Substitutions in an antibody Fv against bleomycin resistance protein

An isoleucine on a strand of the bacterial bleomycin resistance protein offered both its side chain and its backbone to the starting antibody Fv. Three consecutive CDR-L3 residues lay against it, and two of them formed backbone hydrogen bonds with it. All structures here were computed, and every effect on binding is a prediction drawn from them.

Target sequence: MSDALEPALVPELLVTDLDRSIAFWCGLCGFAISYSRPDERFAYIVLGSAHVMLEQVGVGRNWVTSPLQHPLGRGVNFQITVPDSGTLATVLDHAGVELFMQLETKWYRVGEEEAGVQQFLVQDPDGYLVRFQSSAGRRRLGR

Starting design: VH: QVQLVQSGAEVKKPGASVKVSCKAFGYTFTYYYIHWVRQAPGQGLEWVGWIVPYDGSTNYAQKFQGRVTMTRDTSISTAYMELSRLRSDDTAVYYCARTLHIPLIFGIWGQGTMVTVSS VL: DIQMTQSPSSVSASVGDRVTIACRASESIIFFLNWYQQRPGKAPQLLIYAASKLQSGVPSRFSGSGSGTDFTLTINSLQPEDFATYYCQQAYFMSATFGGGTKLEIK

The two are predicted to dock like this:
């Protein structure tokens, strides 16, 4: 089996405490660290084809466009496909993490069918908004 | 019952290939990573790699790069590990393991498949 | 590569004793450490994940502690069925790494 395709777009999130962010993204959400640079307080994390960089503010070179204020990432959200968003929502609830939007199944029109998506939204420790979603399959519309 | 059932023991000569199967029961196969871990006689556990059944993506230990291929068939809920150019030091029990929701916590293990490589 | 070092490599103890097994990571893995039990001739079984969380069905005499680089598995009031080999495993990086194992023999 050869390499998976590398993503053309990899967001880099500035975080206030890298260890806290890793606990959320990896310890609760199922990401794994591909590599890290401890001296720079940087981690490259992966879940399937979703790639994210985490970099702690104030240690290395930070490209900051304006003074950072909580919640971070205002106006941006990340949609991440996972195998089972329902299980993930339960894990987060058990850990005491309040969801931004509760788990739902939404059906979208696709020609003569509807495509189902099971999804919820959550903020990471710095307020970055994440939409975790998984397929709920397709169903045929009545005639 | 959640269960992983592996194919039977194999005896191979050096230079051959072996393909071990791991069939999943009692859960949705595409929801969890499958890992492969081996154990040479009298030795510790050695991670070989993982496959994500959902999309088929893989990650192999550097030691096995170029010799191992992990695949799956979602229609029969089965993962496979193929190891090529076998050497005598590949003699081991090969386990498949299913994760919890976090991909590196091995919650369910198959019974193991003994692969013996001898001249 | 991250290295996982277990100590001791073997230990002999009596029924009812408290036994501790150490695991050290070559770099911080926060709390991303798992413990497994392997009885002779059997597949490994998960005991503890995230350093201290007991897997369902594991007796409460097992406990885990530690963070960063230093971790401990403790067995309180050792039972005859606890003779086995115990492995730690880092769950921080994508390429899982096991410790060398600790063989527990019960006198």

The prefixes H: and L: mark the antibody's heavy and light chains, and unprefixed residues belong to the target. Numbering is sequential along each chain.

The first step, L:phenylalanine 31 to threonine, was predicted to weaken binding. This CDR-L1 ring had rested on Ala23 in a target helix, and the variant could not be placed reliably. The short, polar threonine probably covered the alanine methyl group less well. The starting design was retained.

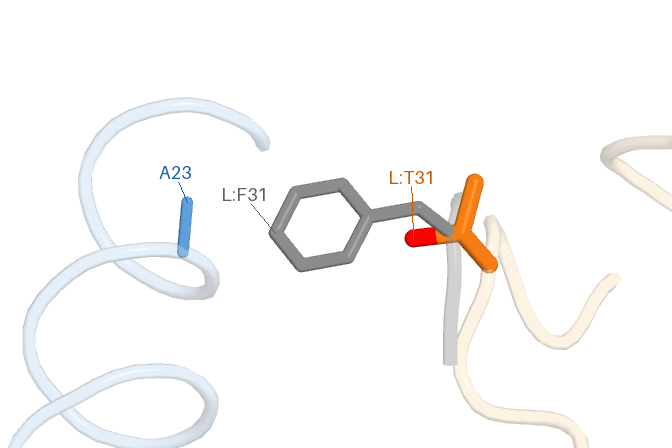
L:Phe31 to threonine beside Ala23, with the old side chain in gray, the new one in orange and target residues in blue. The close-ups each come from a single predicted structure, whose polar contacts are dashed; the text follows the consensus of the predictions, so the two can differ.

Changing the adjacent L:phenylalanine 32 to leucine weakened predicted binding greatly and was not kept. The phenylalanine had spanned Ile22, Cys26 and Gly27, whereas leucine gave no dependable pose. Glycine leaves a helix backbone exposed, and a broad, flat ring may cover such a surface better than a branched side chain.

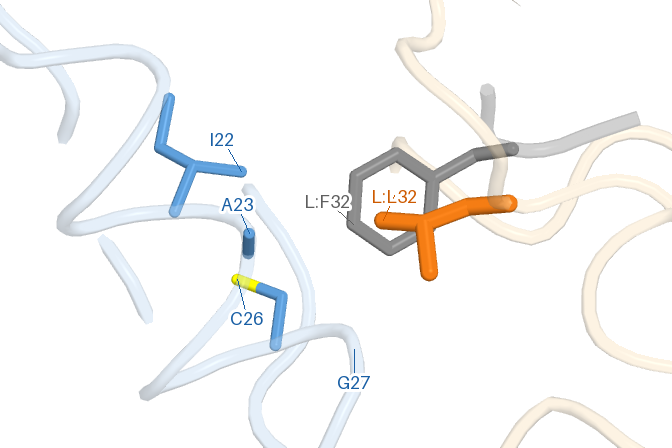
L:Phe32 to leucine, with Ile22, Ala23, Cys26 and Gly27.

In CDR-H3, H:histidine 101 to glutamate was also predicted to weaken binding sharply. Histidine had lain against Val91, and the variant's position was uncertain. A carboxylate is costly to remove from water and may have been poorly tolerated beside a nonpolar valine. Histidine stayed.

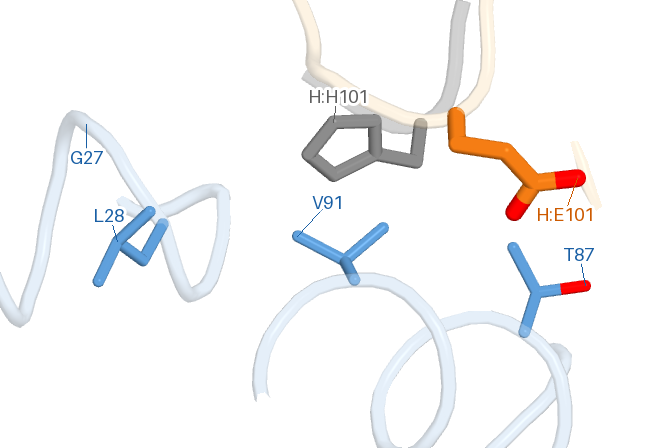
H:His101 to glutamate, laid onto the earlier design's pose, with Gly27, Leu28, Thr87 and Val91.

The next step paired H:tyrosine 54 to arginine with H:glycine 56 to methionine, and modelled binding became much weaker. In CDR-H2, the tyrosine had covered Thr81 while the glycine only grazed Met1. No reliable complex emerged. Either the exchange of a ring for a charge or the added bulk at a flexible glycine could have been responsible, and both substitutions were dropped.

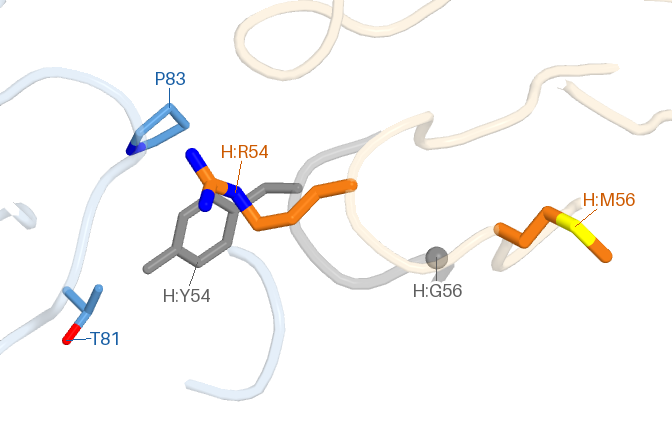
H:Tyr54 to arginine and H:Gly56 to methionine, with Thr81 and Pro83.

H:isoleucine 102 to leucine was predicted to strengthen binding. The CDR-H3 isoleucine had merely brushed Cys26, Gly27, Leu28 and Gly30, but leucine settled against Gly27. Moving the branch one carbon farther from the backbone apparently let the same nonpolar volume fit more closely. This variant became the best design so far.

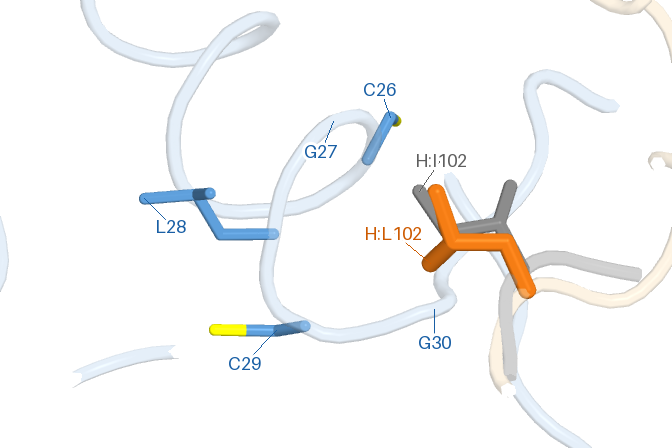
H:Ile102 to leucine, with the target stretch from Cys26 to Gly30.

On that background, H:histidine 101 to phenylalanine together with L:phenylalanine 32 to leucine greatly weakened predicted binding. The original residues had contacted Val91 and the helical patch around Cys26, respectively, and the variant had no trustworthy pose. Because the light-chain substitution had already been damaging alone, the result said little about phenylalanine at H:101. Neither was kept.

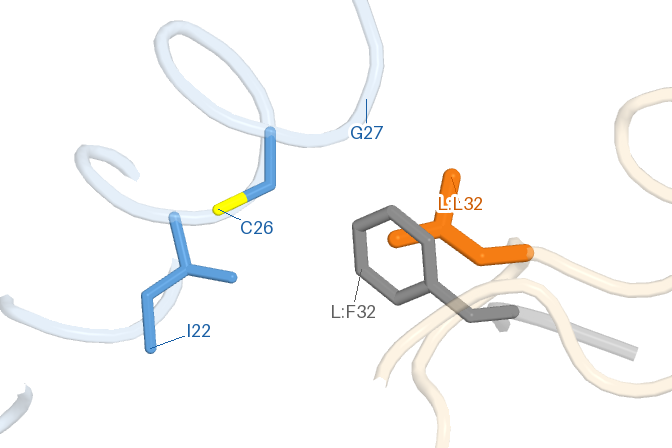
L:Phe32 to leucine, one of the paired substitutions, with Ile22, Cys26 and Gly27.

Combining H:threonine 30 to tryptophan with H:proline 103 to serine was predicted to weaken binding severely. The CDR-H1 threonine had scarcely reached Pro83, and the CDR-H3 proline had sat against Gly30. The new contacts could not be assigned with confidence. Losing proline may have loosened its loop, or tryptophan may have been too large, and the pair was discarded.

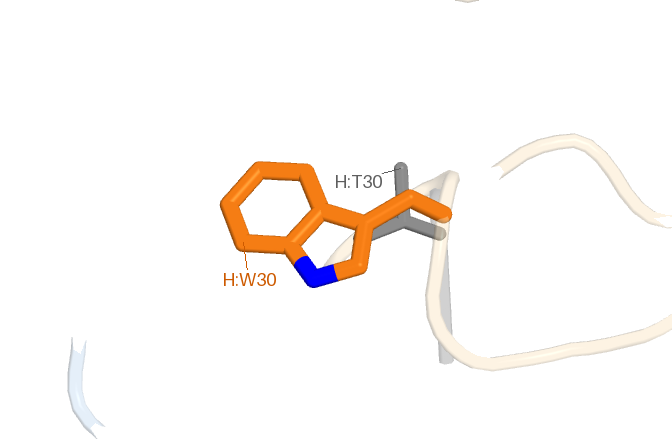
H:Thr30 to tryptophan, laid onto the earlier design's pose, with no target residue near enough to be drawn.

With L:tyrosine 92 changed to glutamine, computed binding weakened greatly. This CDR-L3 tyrosine had packed against Ile33 and shared a backbone hydrogen bond with it. Glutamine could in principle make the same bond, so the lack of a reliable pose suggested that nonpolar side-chain surface mattered too. The substitution was not adopted.

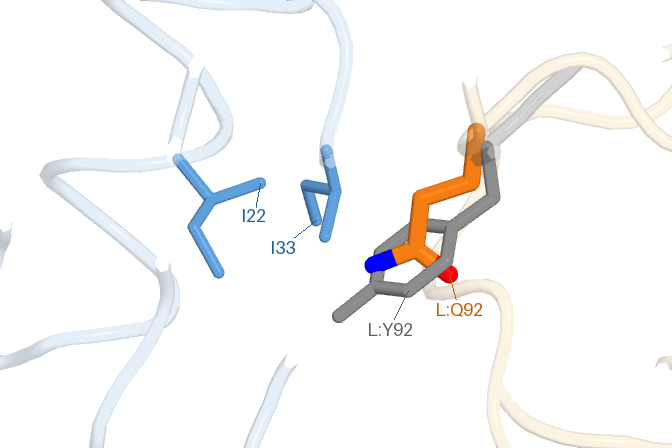
L:Tyr92 to glutamine, laid onto the earlier design's pose, with Ile22 and Ile33.

L:methionine 94 to leucine, in the same loop, was predicted to weaken binding by a wide margin. Methionine had contacted Ala32, Ser34 and Val46 while its backbone bonded to that of Ile33, and the leucine variant could not be positioned with confidence. A flexible, unbranched side chain probably followed this strand surface more easily. Methionine was retained.

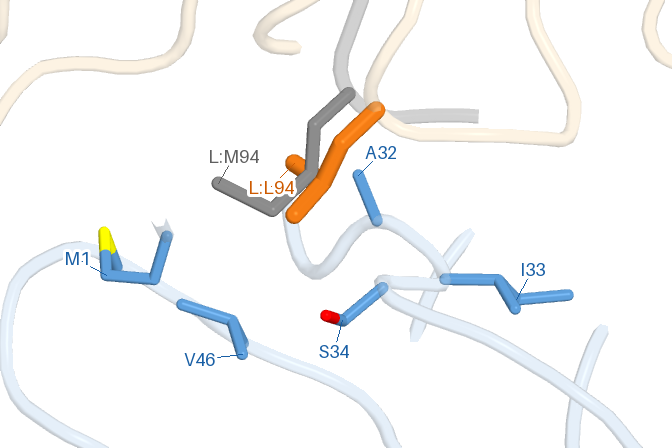
L:Met94 to leucine, with Met1, Ala32, Ile33, Ser34 and Val46.

L:isoleucine 30 to leucine, in CDR-L1, was predicted to strengthen binding greatly. Both side chains lay against Asp19 and Ile22, so the contacts did not explain the gain. Different branching may have improved the fit to the helix or eased the loop's conformation. L:Leu30 joined H:Leu102 in the best design so far.

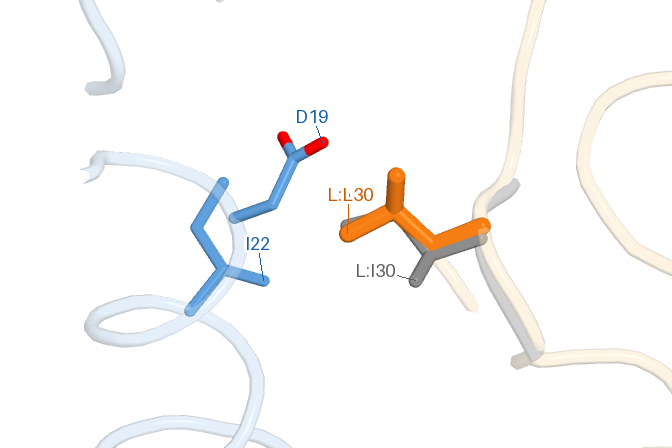
L:Ile30 to leucine, with Asp19 and Ile22.

Changing H:tyrosine 31 to aspartate left predicted binding much weaker. The CDR-H1 ring had covered Pro83 and Asp84, whereas aspartate put a negative charge close to that of Asp84. Repulsion and lost packing against the proline probably both contributed, and tyrosine was kept.

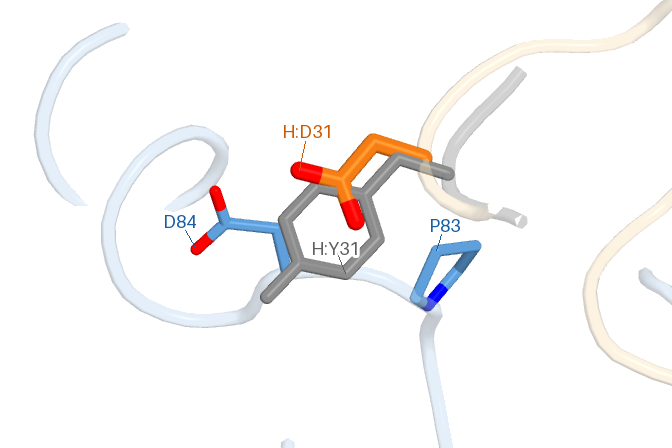
H:Tyr31 to aspartate, with Pro83 and Asp84.

A step combining H:threonine 30 to tyrosine and H:tyrosine 31 to phenylalanine was predicted to weaken binding sharply. The contacts offered no clear reason: H:30 still only skimmed Pro83, and the ring at H:31 still covered Pro83 and Asp84. The missing hydroxyl or the extra bulk beside it may have mattered. Neither substitution was carried forward.

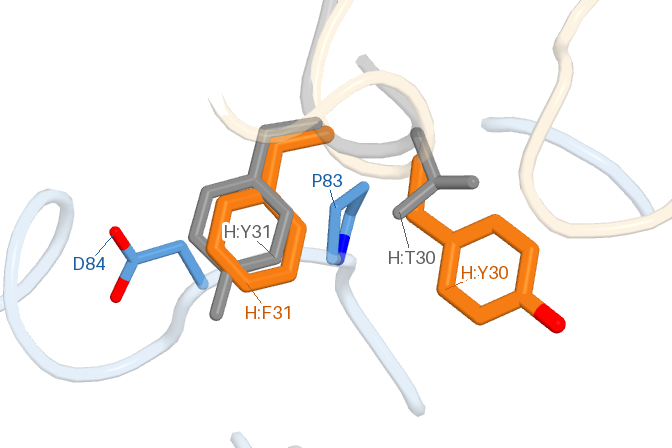
H:Thr30 to tyrosine and H:Tyr31 to phenylalanine, with Pro83 and Asp84.

L:tyrosine 92 to isoleucine greatly weakened modelled binding and was set aside. Isoleucine preserved the contacts with Ile22 and Ile33 and the backbone hydrogen bond, but the antibody shifted on the target. Nonpolar character alone seemed insufficient, perhaps because a branch next to the backbone fitted poorly here.

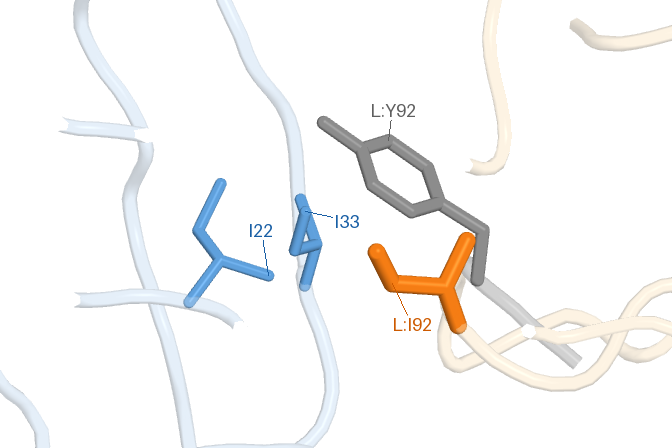
L:Tyr92 to isoleucine, with Ile22 and Ile33.

Together, H:tyrosine 31 to phenylalanine and L:phenylalanine 32 to leucine were predicted to weaken binding severely. H:Phe31 held Pro83 but lost Asp84, and L:Leu32 held Gly27 but lost Ile22 and Cys26. A new hydrogen bond from H:Tyr33 to the Gly48 backbone and a new contact between L:Phe31 and Gly27 did not compensate. Reduced coverage of the helix was consistent with the earlier results for L:Leu32, although the heavy-chain substitution may have added to the loss. Both were dropped.

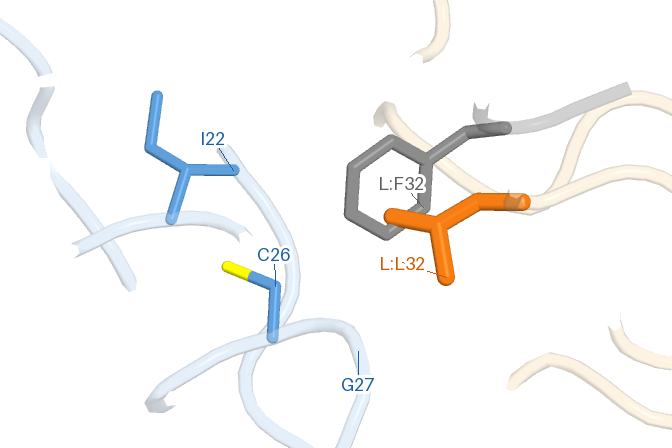
L:Phe32 to leucine, shown against Ile22, Cys26 and Gly27.

Pairing L:tyrosine 92 to leucine with L:phenylalanine 93 to histidine was predicted to strengthen binding. Leucine kept the contacts with Ile22 and Ile33 and the backbone hydrogen bond, and it also reached Cys26. Histidine lay against Ile33 as phenylalanine had. Leucine may have supplied nonpolar surface that glutamine lacked, in a shape that fitted better than isoleucine, but its effect could not be separated from that of histidine. Both substitutions were kept.

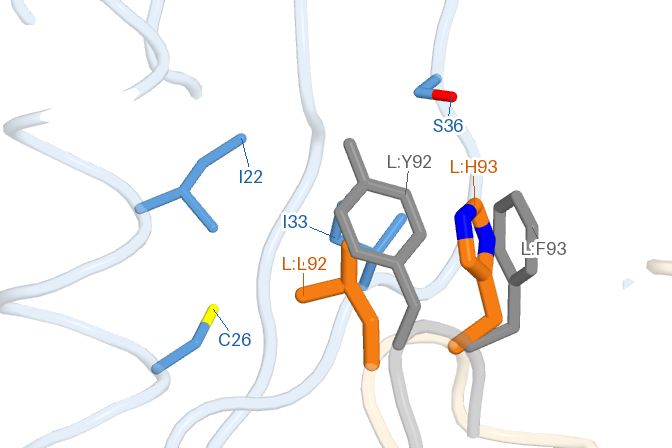
L:Tyr92 to leucine and L:Phe93 to histidine, with Ile22, Cys26, Ile33 and Ser36.

The best design overall carried H:Leu102, L:Leu30, L:Leu92 and L:His93. It was predicted to bind much more strongly than the starting design, and its interface was modelled with confidence.

Final design: VH: QVQLVQSGAEVKKPGASVKVSCKAFGYTFTYYYIHWVRQAPGQGLEWVGWIVPYDGSTNYAQKFQGRVTMTRDTSISTAYMELSRLRSDDTAVYYCARTLHLPLIFGIWGQGTMVTVSS VL: DIQMTQSPSSVSASVGDRVTIACRASESILFFLNWYQQRPGKAPQLLIYAASKLQSGVPSRFSGSGSGTDFTLTINSLQPEDFATYYCQQALHMSATFGGGTKLEIK

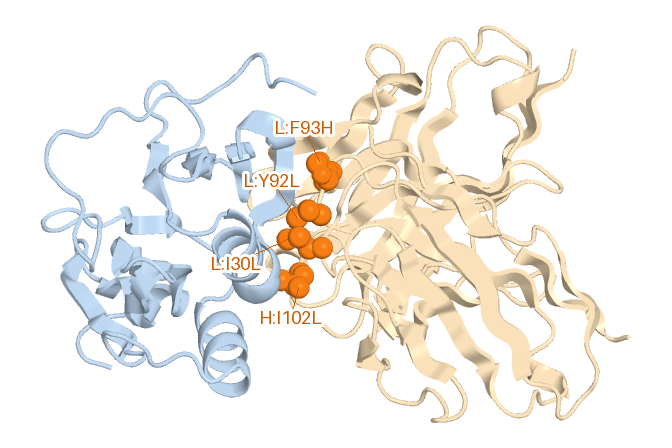
The whole final complex, with the target in pale blue, the antibody in pale orange and side chains that differ from the start as orange spheres.

The predictions favored a largely nonpolar surface closely matched to the target's shape. On the helix from Asp19 to Gly27, this meant leucine at L:30 and phenylalanine rings at L:31 and L:32. Around Ile33, it meant leucine at L:92 paired with histidine at L:93, and a flexible methionine at L:94, with backbone hydrogen bonds from L:92 and L:94. In the heavy chain, the favored residues were tyrosine at H:31 over Pro83 and Asp84, histidine at H:101 against Val91, and leucine at H:102 against Gly27. H:Tyr54 on Thr81, H:Pro103 on Gly30 and the bond from H:Tyr33 to Gly48 completed the interface, though none was tested alone.

The predictions disfavored acidic side chains facing Asp84 or Val91, threonine at L:31, and glutamine or isoleucine at L:92. They also argued against treating nonpolar residues as interchangeable: leucine was preferred to isoleucine at H:102 and L:30, but was a poor replacement for the flat ring at L:32 or the unbranched chain at L:94.